# Design review of a minibinder against an anti-sigma factor antagonist

A loop arginine, set at the edge of a patch of helical leucines and valines, was the most distinctive residue of this site. The target was an anti-sigma factor antagonist from Sphingobacteriaceae, and the binder was a 91-residue helical minibinder. All structures and binding effects described here were computed, and none was measured in an experiment.

Target sequence: MILRTHLLNNALIADIQLKEANLANAEQFKSELMSLINKGNKYVIVNFEQVIYVDSSFLGALVSALKLAMNNGGDIAVVGLNNDIRSLFQLVRLDKVFRIYTNTQEALTGA

Starting binder sequence: SIDDLSPEEKVAFLKALVKFLKDAVVAAYDLLDALKIRLKNLKKAYKENGGDPDLGKAIKALKQAIKNFKKDIEEVKAKAEETKAALKEAQ

Here is the predicted structure of the unmutated complex.
């Protein structure tokens, strides 16, 4: 499994267990994340702290999951982006749509 | 910096960036659809709750966010075209 999960303060924390988020794992990531949302987890925090590289297919998977969460009245927050990945999110304006925090503690407080 | 790359490295970088930006535009339109669905749901809740002022404020804010995001999508599309042109010049 790509995602390791635990519940904290009514939010599901999904830790990505990959260094490279690319085409080889994007479909499995999407399937696992969407399954968590379909099980009734409305508010999911996706933790990128182990991730050093993403490609565009992973962004598509993440956006598809956000769309599902929003349709169910929930949301997805993103934490743990390194500087390179944060710059990619900003370049494509995903920082305007995703709630992005430094770590899970900040995501839980909404800071 | 891109200026430090060999001609072959610059072409490879620009190819990857063009693909990244194009896929990002597709993803952004999917998000726009989701924002419109959220707006529809807020409007339904507003009607069902007798015109709750807090829901009215949320509707107004979301309408503005959708308008702003449409502009952001156009900026990403423009960047994709600039990068594509730069790739053509580098080849």
């Amino acid at each position: 499994m790509i995602l390791r999960t635990h519940l904290l303060n009514n939010a599901l924390i999904a830790d990505i267990q990959l260094k490279e988020a690319n085409l080889a794992n994007a479909e499995q990531f999407k399937s696992e994340l969407m399954s968590l949302i379909n099980k009734g987890n409305k508010y999911v925090i996706v933790n990128f702290e182990q991730v050093i590289y993403v490609d565009s297919s992973f962004l598509g998977a993440l956006v598809s999951a956000l769309k599902l969460a929003m349709n169910n009245g929930g949301d997805i927050a993103v934490v743990g982006l390194n500087n390179d990945i944060r710059s990619l999110f900003q370049l494509v304006r995903l920082d305007k749509v995703f709630r992005i925090y430094t770590n899970t503690q900040e995501a839980l407080t909404g800071a | 910096s891109i200026d430090d790359l060999s001609p072959e490295e610059k072409v490879a970088f620009l190819k990857a960036l063009v693909k990244f930006l194009k896929d990002a535009v597709v993803a952004a339109y999917d998000l726009l659809d989701a924002l419109k669905i959220r707006l529809k749901n807020l409007k339904k809740a507003y009607k069902e709750n007798g015109g709750d002022p807090d829901l009215g404020k949320a509707i107004k804010a979301l309408k503005q966010a959708i308008k702003n995001f449409k502009k952001d999508i156009e900026e990403v599309k423009a960047k994709a075209e600039e990068t594509k042109a730069a790739l053509k010049e580098a080849q």

That arginine was target Arg93, and the neighbouring patch included Leu59, Val63, Leu88, Leu91, Val92, Leu94 and Val97. The binder's first helix lay across the patch, reaching from target Ser56 to target Met70 and Asn71, while its second helix presented Asp72 and Glu75 to the arginine. Each step made one change to the baseline, meaning the best design up to that point.

1. Computed against the baseline, Asp33→Pro was roughly flat for binding. Binder Asp33, on the first helix, had only grazed target Lys67, and the proline made no lasting target contact, although binder Leu31 now reached that lysine. Proline usually strains a helix, but no clear cost appeared here. The starting design remained the baseline.

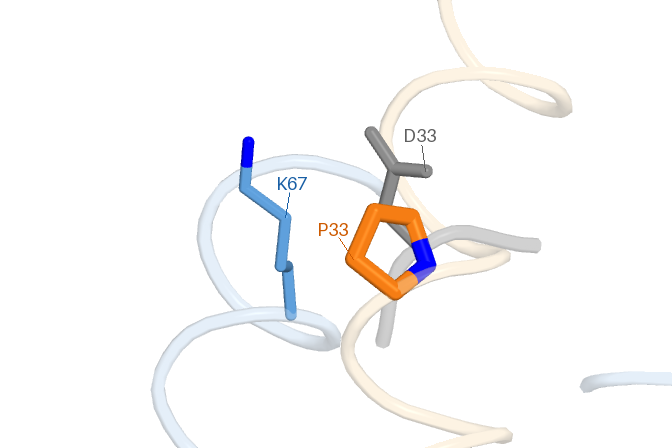
Binder Asp33→Pro beside target Lys67, with the old side chain in gray, the new one in orange and the target residue in blue. Dashes in these pictures mark polar contacts in a single prediction; some don't hold up in repeat predictions, and the text doesn't count them.

2. The thing to know about Phe20→Arg was that it weakened the predicted interaction with the target. On the first helix, binder Phe20 had rested against target Leu59, Leu88 and Val92, as well as Asp55 and Ser56. The arginine variant could not be placed reliably. A charged group was probably a poor substitute for an aromatic ring among those nonpolar side chains, and Phe20 stayed.

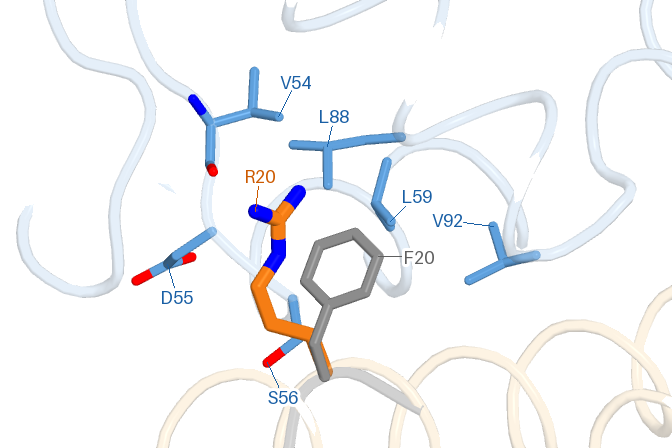
Binder Phe20→Arg, laid onto the baseline pose, with target Val54, Asp55, Ser56, Leu59, Leu88 and Val92.

3. I'd call Glu75→Asp neutral for predicted binding. Binder Glu75, on the second helix, had formed a salt bridge with target Arg93, and aspartate kept it despite being one carbon shorter. The pairing apparently tolerated either length of acid. The baseline retained Glu75.

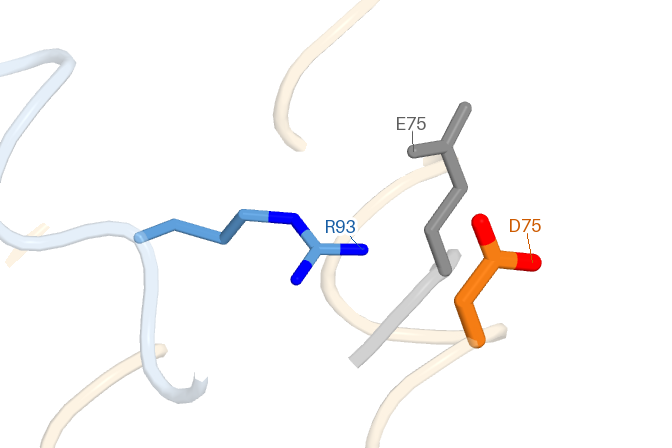
Binder Glu75→Asp beside target Arg93.

4. Relative to the baseline, Phe20→Asn was predicted to bind worse. The binder's ring had covered target Leu59, Leu88 and Val92, whereas the asparagine variant had no dependable placement. Since a neutral amide and a charged arginine both lost ground, the likely common cause was removal of a large hydrophobic surface. Phe20 was kept.

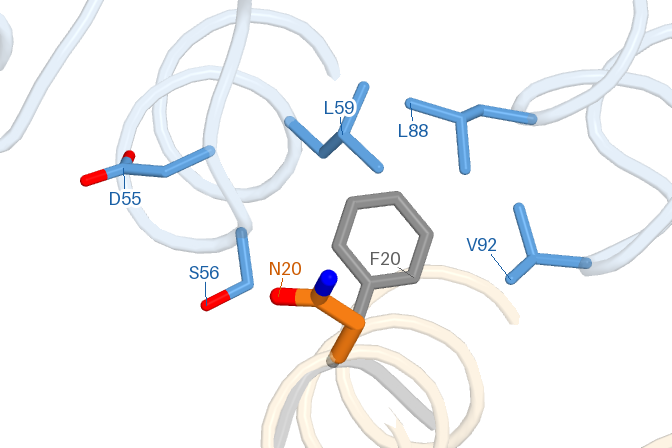
Binder Phe20→Asn, laid onto the baseline pose, with target Asp55, Ser56, Leu59, Leu88 and Val92.

5. After Leu35→Arg, the binder was expected to bind more loosely. Binder Leu35, on the first helix, had made only glancing contact with target Met70, and the variant's position on the target was uncertain. So slight a contact did not explain the loss, though a long, charged side chain may have been unwelcome near target Met70, Lys96 and Val97. The change was dropped.

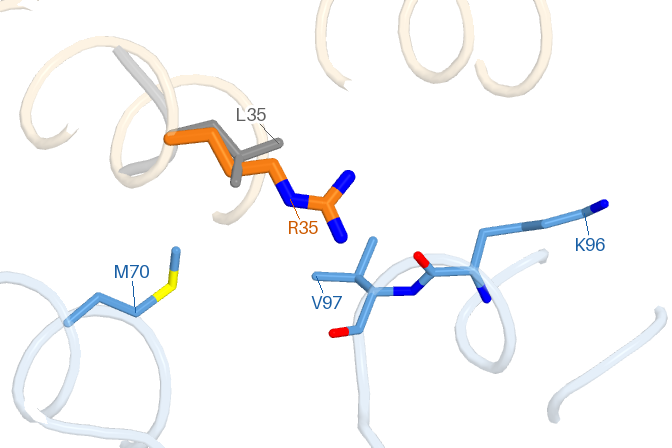
Binder Leu35→Arg, laid onto the baseline pose, with target Met70, Lys96 and Val97.

6. Computed against the baseline, Ala34→Gln was strongly negative for binding. Binder Ala34 had sat against target Lys67, and no trustworthy arrangement of the complex emerged with glutamine. An alanine in contact often marks a close approach between two proteins, so the longer side chain may have had no room between the first helix and the target. Ala34 stayed.

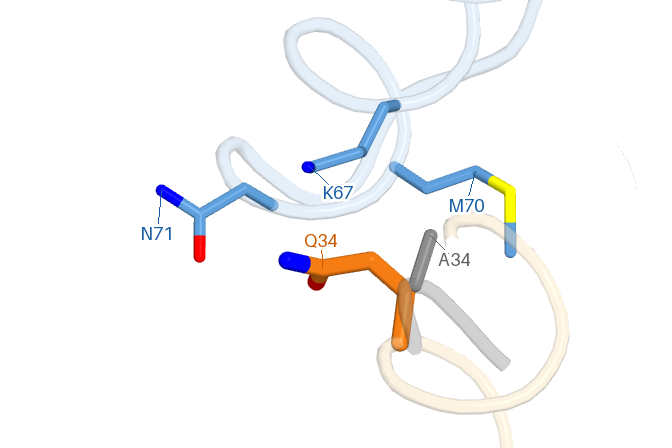
Binder Ala34→Gln with target Lys67, Met70 and Asn71.

7. The thing to know about Ala28→Asn was that it greatly strengthened the predicted interaction. Binder Ala28, on the first helix, had made no consistent target contact, while asparagine formed a hydrogen bond to the backbone of target Val92. Binder Phe69 also gained contact with target Lys96. A short amide suits an exposed backbone group, and this one plausibly helped seat the helix. This variant became the baseline.

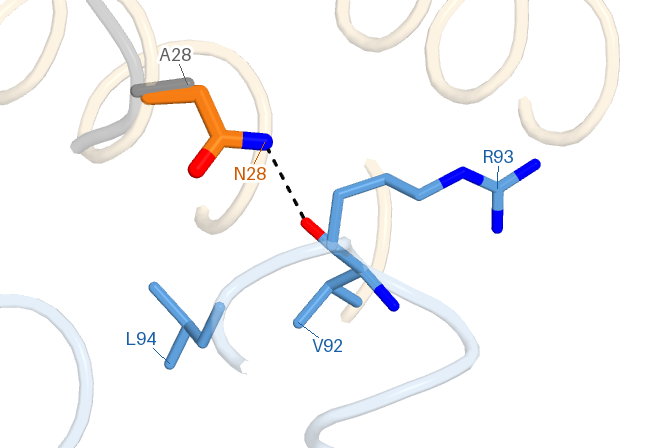
Binder Ala28→Asn with target Val92, Arg93 and Leu94.

8. I'd call Asn28→Phe a loser for predicted binding. The ring met target Val63, Leu94 and Val97 but gave up the backbone hydrogen bond. Nearby contacts shifted too: binder Leu21 moved from target Leu91 to Val92, binder Leu17 picked up Leu91, and binder Ala24 and Leu31 lost target Val92 and Val97, respectively. The added bulk seemed to disturb the fit of the helix, so Asn28 was retained.

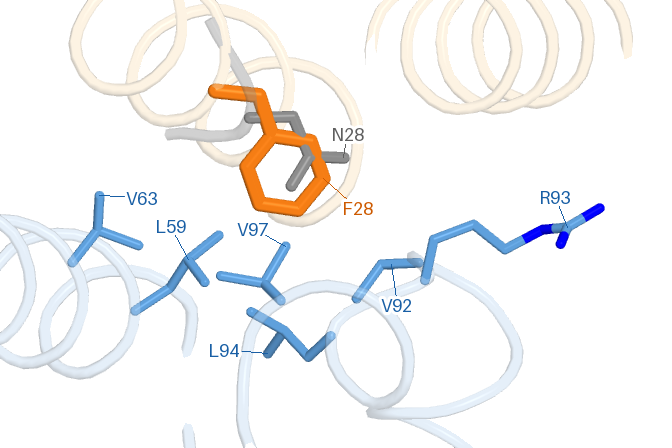
Binder Asn28→Phe with target Leu59, Val63, Val92, Arg93, Leu94 and Val97.

9. Relative to the baseline, Ala27→Ser was predicted to bind better. Binder Ala27, on the first helix, had leaned on target Val63, whereas serine only brushed Gly60 and Val63. Binder Asp30 gained contact with target Lys67, and binder Lys19 lost a hydrogen bond to target Ser56. These mixed shifts did not clearly explain the improvement. Ser27 was carried forward.

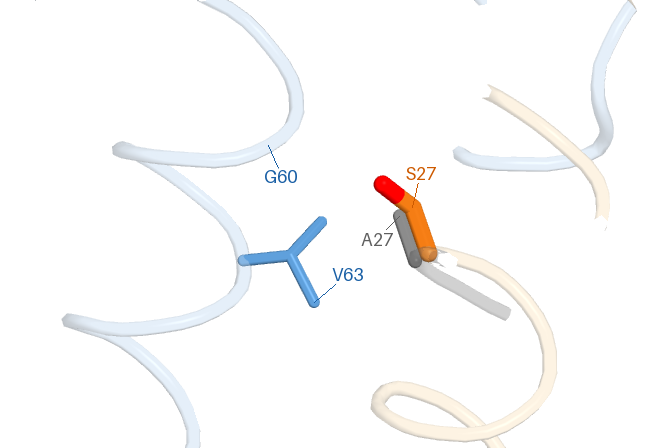
Binder Ala27→Ser beside target Gly60 and Val63.

10. After Ser27→Phe, the binder was expected to bind more tightly. Where serine had scarcely reached the surface, the ring lay against target Ser56, Leu59, Gly60, Val63, Val92 and Leu94. Having no side chain, target Gly60 probably left a hollow that an aromatic ring could fill while covering the surrounding hydrophobic residues. Phe27 joined Asn28 in the baseline.

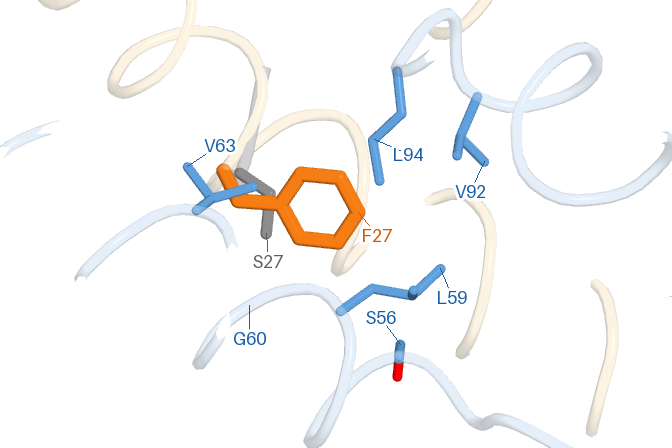
Binder Ser27→Phe with target Ser56, Leu59, Gly60, Val63, Val92 and Leu94.

11. Computed against the baseline, Ala78→Glu was essentially flat for binding. Neither side chain at this position on the binder's second helix kept contact with the target. The added charge presumably stayed in solvent, with little influence on the interface, and the change was not kept.

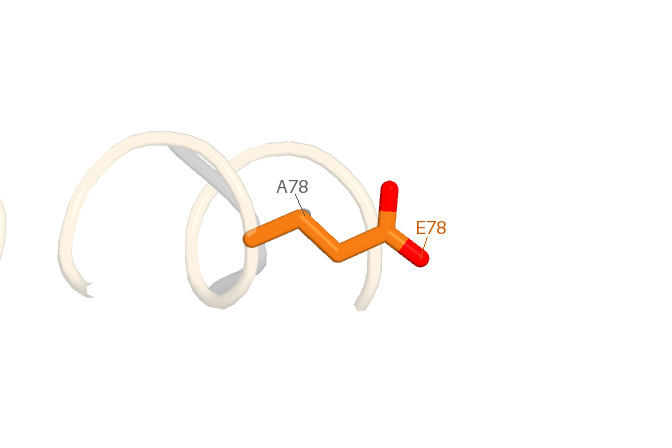
Binder Ala78→Glu, with no target residue near enough to be drawn.

12. The thing to know about Leu35→Ile was that it left the predicted interaction much as it was. In this baseline binder Leu35 touched target Val97, and isoleucine did likewise. Together with the earlier arginine result, this suggested that nonpolar character mattered more here than the branching of the side chain. Leu35 stayed.

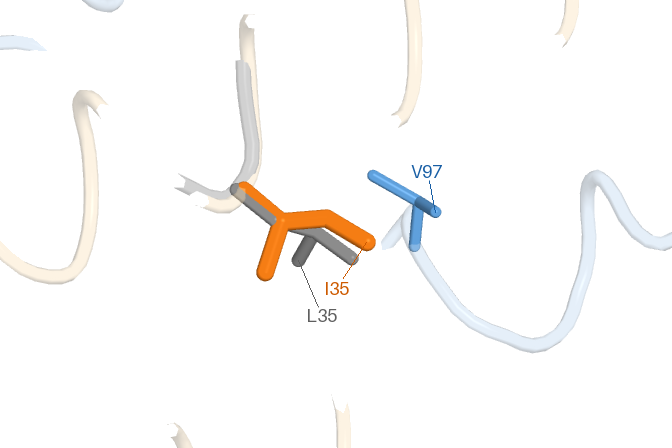
Binder Leu35→Ile beside target Val97.

13. I'd call Leu17→Phe neutral for modelled binding. On the binder's first helix, the ring turned a marginal contact with target Leu91 into a fuller one, but binder Val76 lost contact with target Val92. The two effects may have cancelled, or extra coverage at this edge of the patch may have been worth little. The baseline kept Leu17.

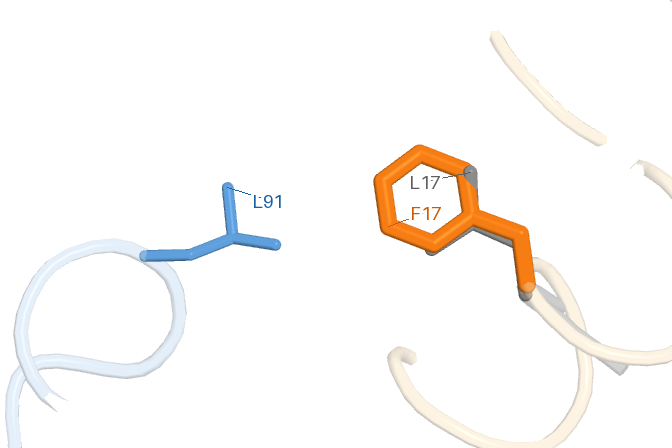
Binder Leu17→Phe beside target Leu91.

14. Relative to the baseline, Val76→Phe was predicted to bind far worse. Binder Val76, on the second helix, had fitted against target Val92 and Arg93, while the ring merely skimmed Leu91 and Arg93. Binder Phe20 also lost target Asp55, Ser56 and Leu59. New contacts from binder Asp30, Leu31 and Ile37 to target Val63, Arg93 and Lys67, respectively, did not compensate. The larger residue probably shifted the binder and partly unseated Phe20. Val76 was retained.

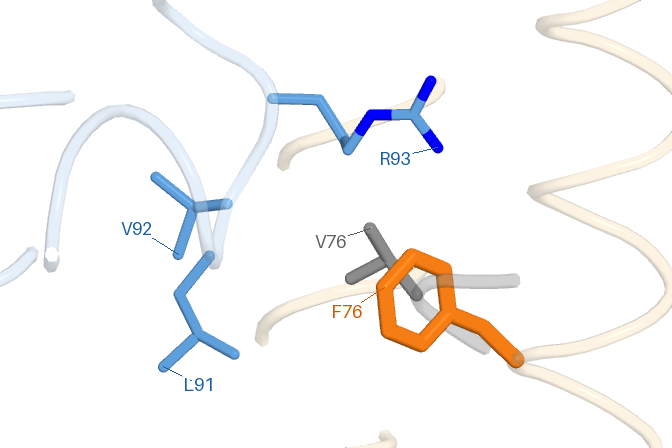
Binder Val76→Phe with target Leu91, Val92 and Arg93.

15. After Asp72→Glu, the binder was expected to bind about as before. The longer acid on the second helix preserved the contact and salt bridge with target Arg93 but no longer touched target Lys96. Binder Leu31 gained target Phe98, binder Val76 lost target Val92, and binder Asn28 lost its backbone hydrogen bond. That last loss brought no clear penalty, a reason for caution in crediting the whole benefit of Asn28 to that bond. Asp72 stayed.

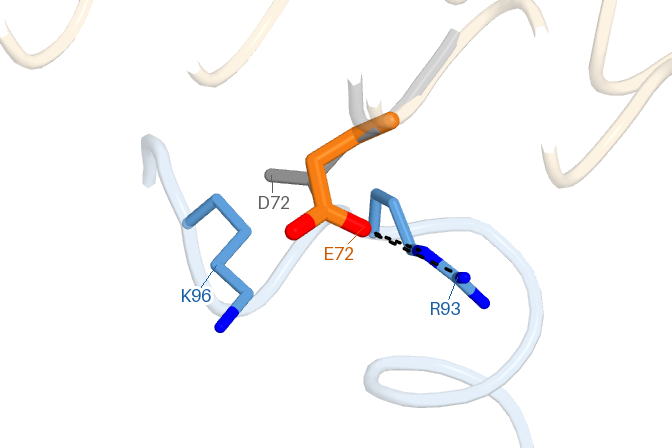
Binder Asp72→Glu with target Arg93 and Lys96.

16. Computed against the baseline, Leu31→Ala was positive for binding. Binder Leu31, on the first helix, had contacted target Val63, Leu94 and Val97, and alanine kept only Val97. The contacts alone did not explain the gain. One possibility was relief of crowding, since binder Phe27, a helical turn away, already covered target Val63 and Leu94. Ala31 entered the baseline.

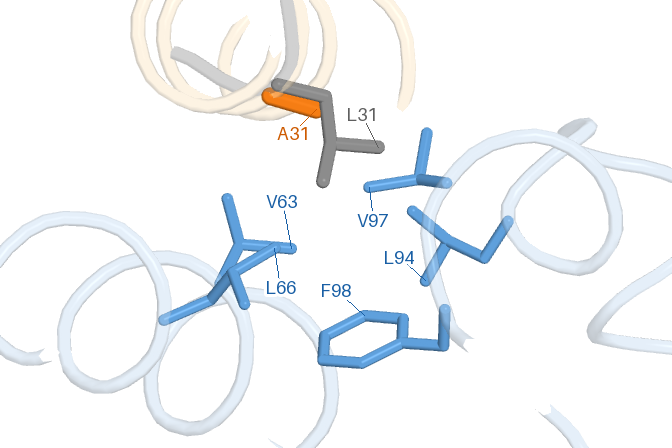
Binder Leu31→Ala with target Val63, Leu66, Leu94, Val97 and Phe98.

17. The thing to know about Ala31→Asp was that it weakened the modelled interaction. Aspartate kept the contact with target Val97 and added Val63, but neither valine could repay the cost of stripping water from a carboxylate. With leucine also ranking below alanine, the position appeared to suit a side chain that was both small and nonpolar. Ala31 was kept.

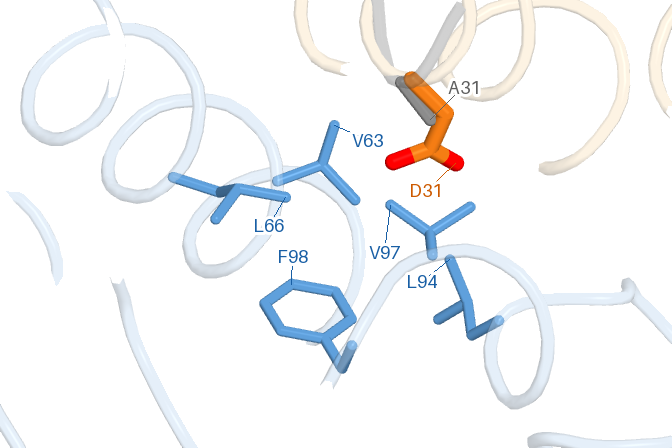
Binder Ala31→Asp with target Val63, Leu66, Leu94, Val97 and Phe98.

18. I'd call Asp23→Pro neutral for predicted binding. Binder Asp23, on the first helix, had both touched and hydrogen-bonded to target Ser56. Proline kept the contact without the bond, while the backbone of binder Phe20 gained a hydrogen bond to the same serine, which may have made up the difference. The baseline retained Asp23.

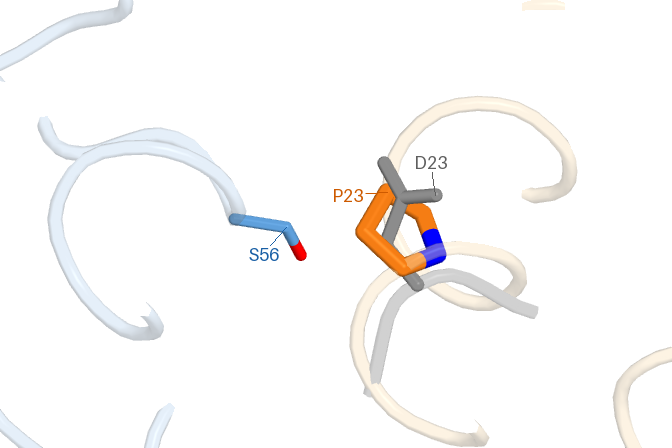
Binder Asp23→Pro beside target Ser56.

19. Relative to the baseline, Phe27→Tyr was predicted to bind about the same. Tyrosine held the contacts with target Leu59, Gly60, Val63 and Leu94 and gave up those with Ser56 and Val92. The shared aromatic ring seemed to supply what mattered, with no net benefit from the hydroxyl. Phe27 stayed.

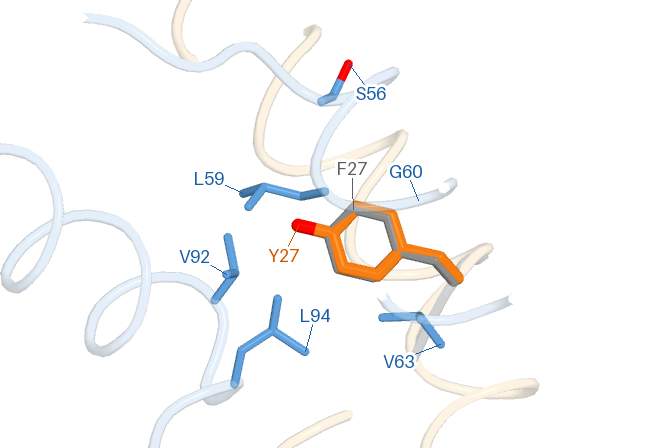
Binder Phe27→Tyr with target Ser56, Leu59, Gly60, Val63, Val92 and Leu94.

The best design overall was the baseline set in step 16. It carried Ala27→Phe, Ala28→Asn and Leu31→Ala, had a confidently modelled interface, and was predicted to bind far better than the start.

Final binder sequence: SIDDLSPEEKVAFLKALVKFLKDAVVFNYDALDALKIRLKNLKKAYKENGGDPDLGKAIKALKQAIKNFKKDIEEVKAKAEETKAALKEAQ

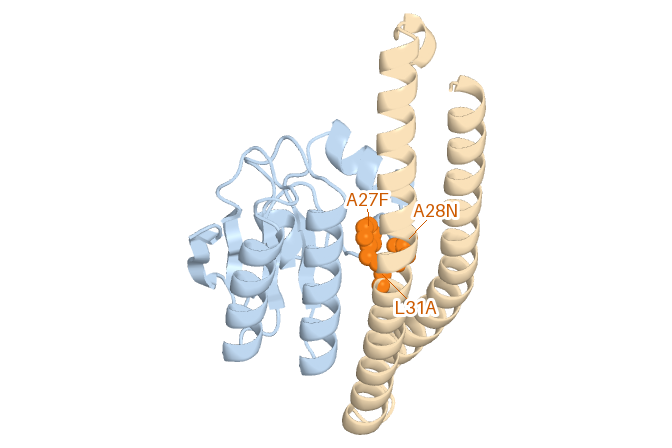
The whole final complex, with the target in pale blue, the binder in pale orange and the changed binder side chains Phe27, Asn28 and Ala31 as orange spheres.

The predictions favored an interface built around aromatic side chains on the binder's first helix. Binder Phe20 covered target Leu59, Leu88, Leu91 and Val92, while phenylalanine or tyrosine at binder position 27 lay over target Gly60 and Val63. Next to them, binder position 28 did best with asparagine, a short amide within reach of the backbone of target Val92. Compact nonpolar residues completed the fit: alanine at binder positions 31 and 34, valine at 76, and leucine or isoleucine at 35. The advantage of Ala31 was examined only with Phe27 and Asn28 already present.

Around that core, the final model paired binder Asp72 and Glu75 with target Arg93, and either acid served at each position. It also paired binder Asp30 and Asp33 with target Lys67, and binder Arg38 with target Asp75, although no step established what those salt bridges were worth. What the predictions disfavored was a polar or charged replacement for binder Phe20, a charge facing the hydrophobic patch (aspartate at binder position 31 or arginine at 35), and excess bulk at binder positions 28, 34 and 76, most severely at the last two.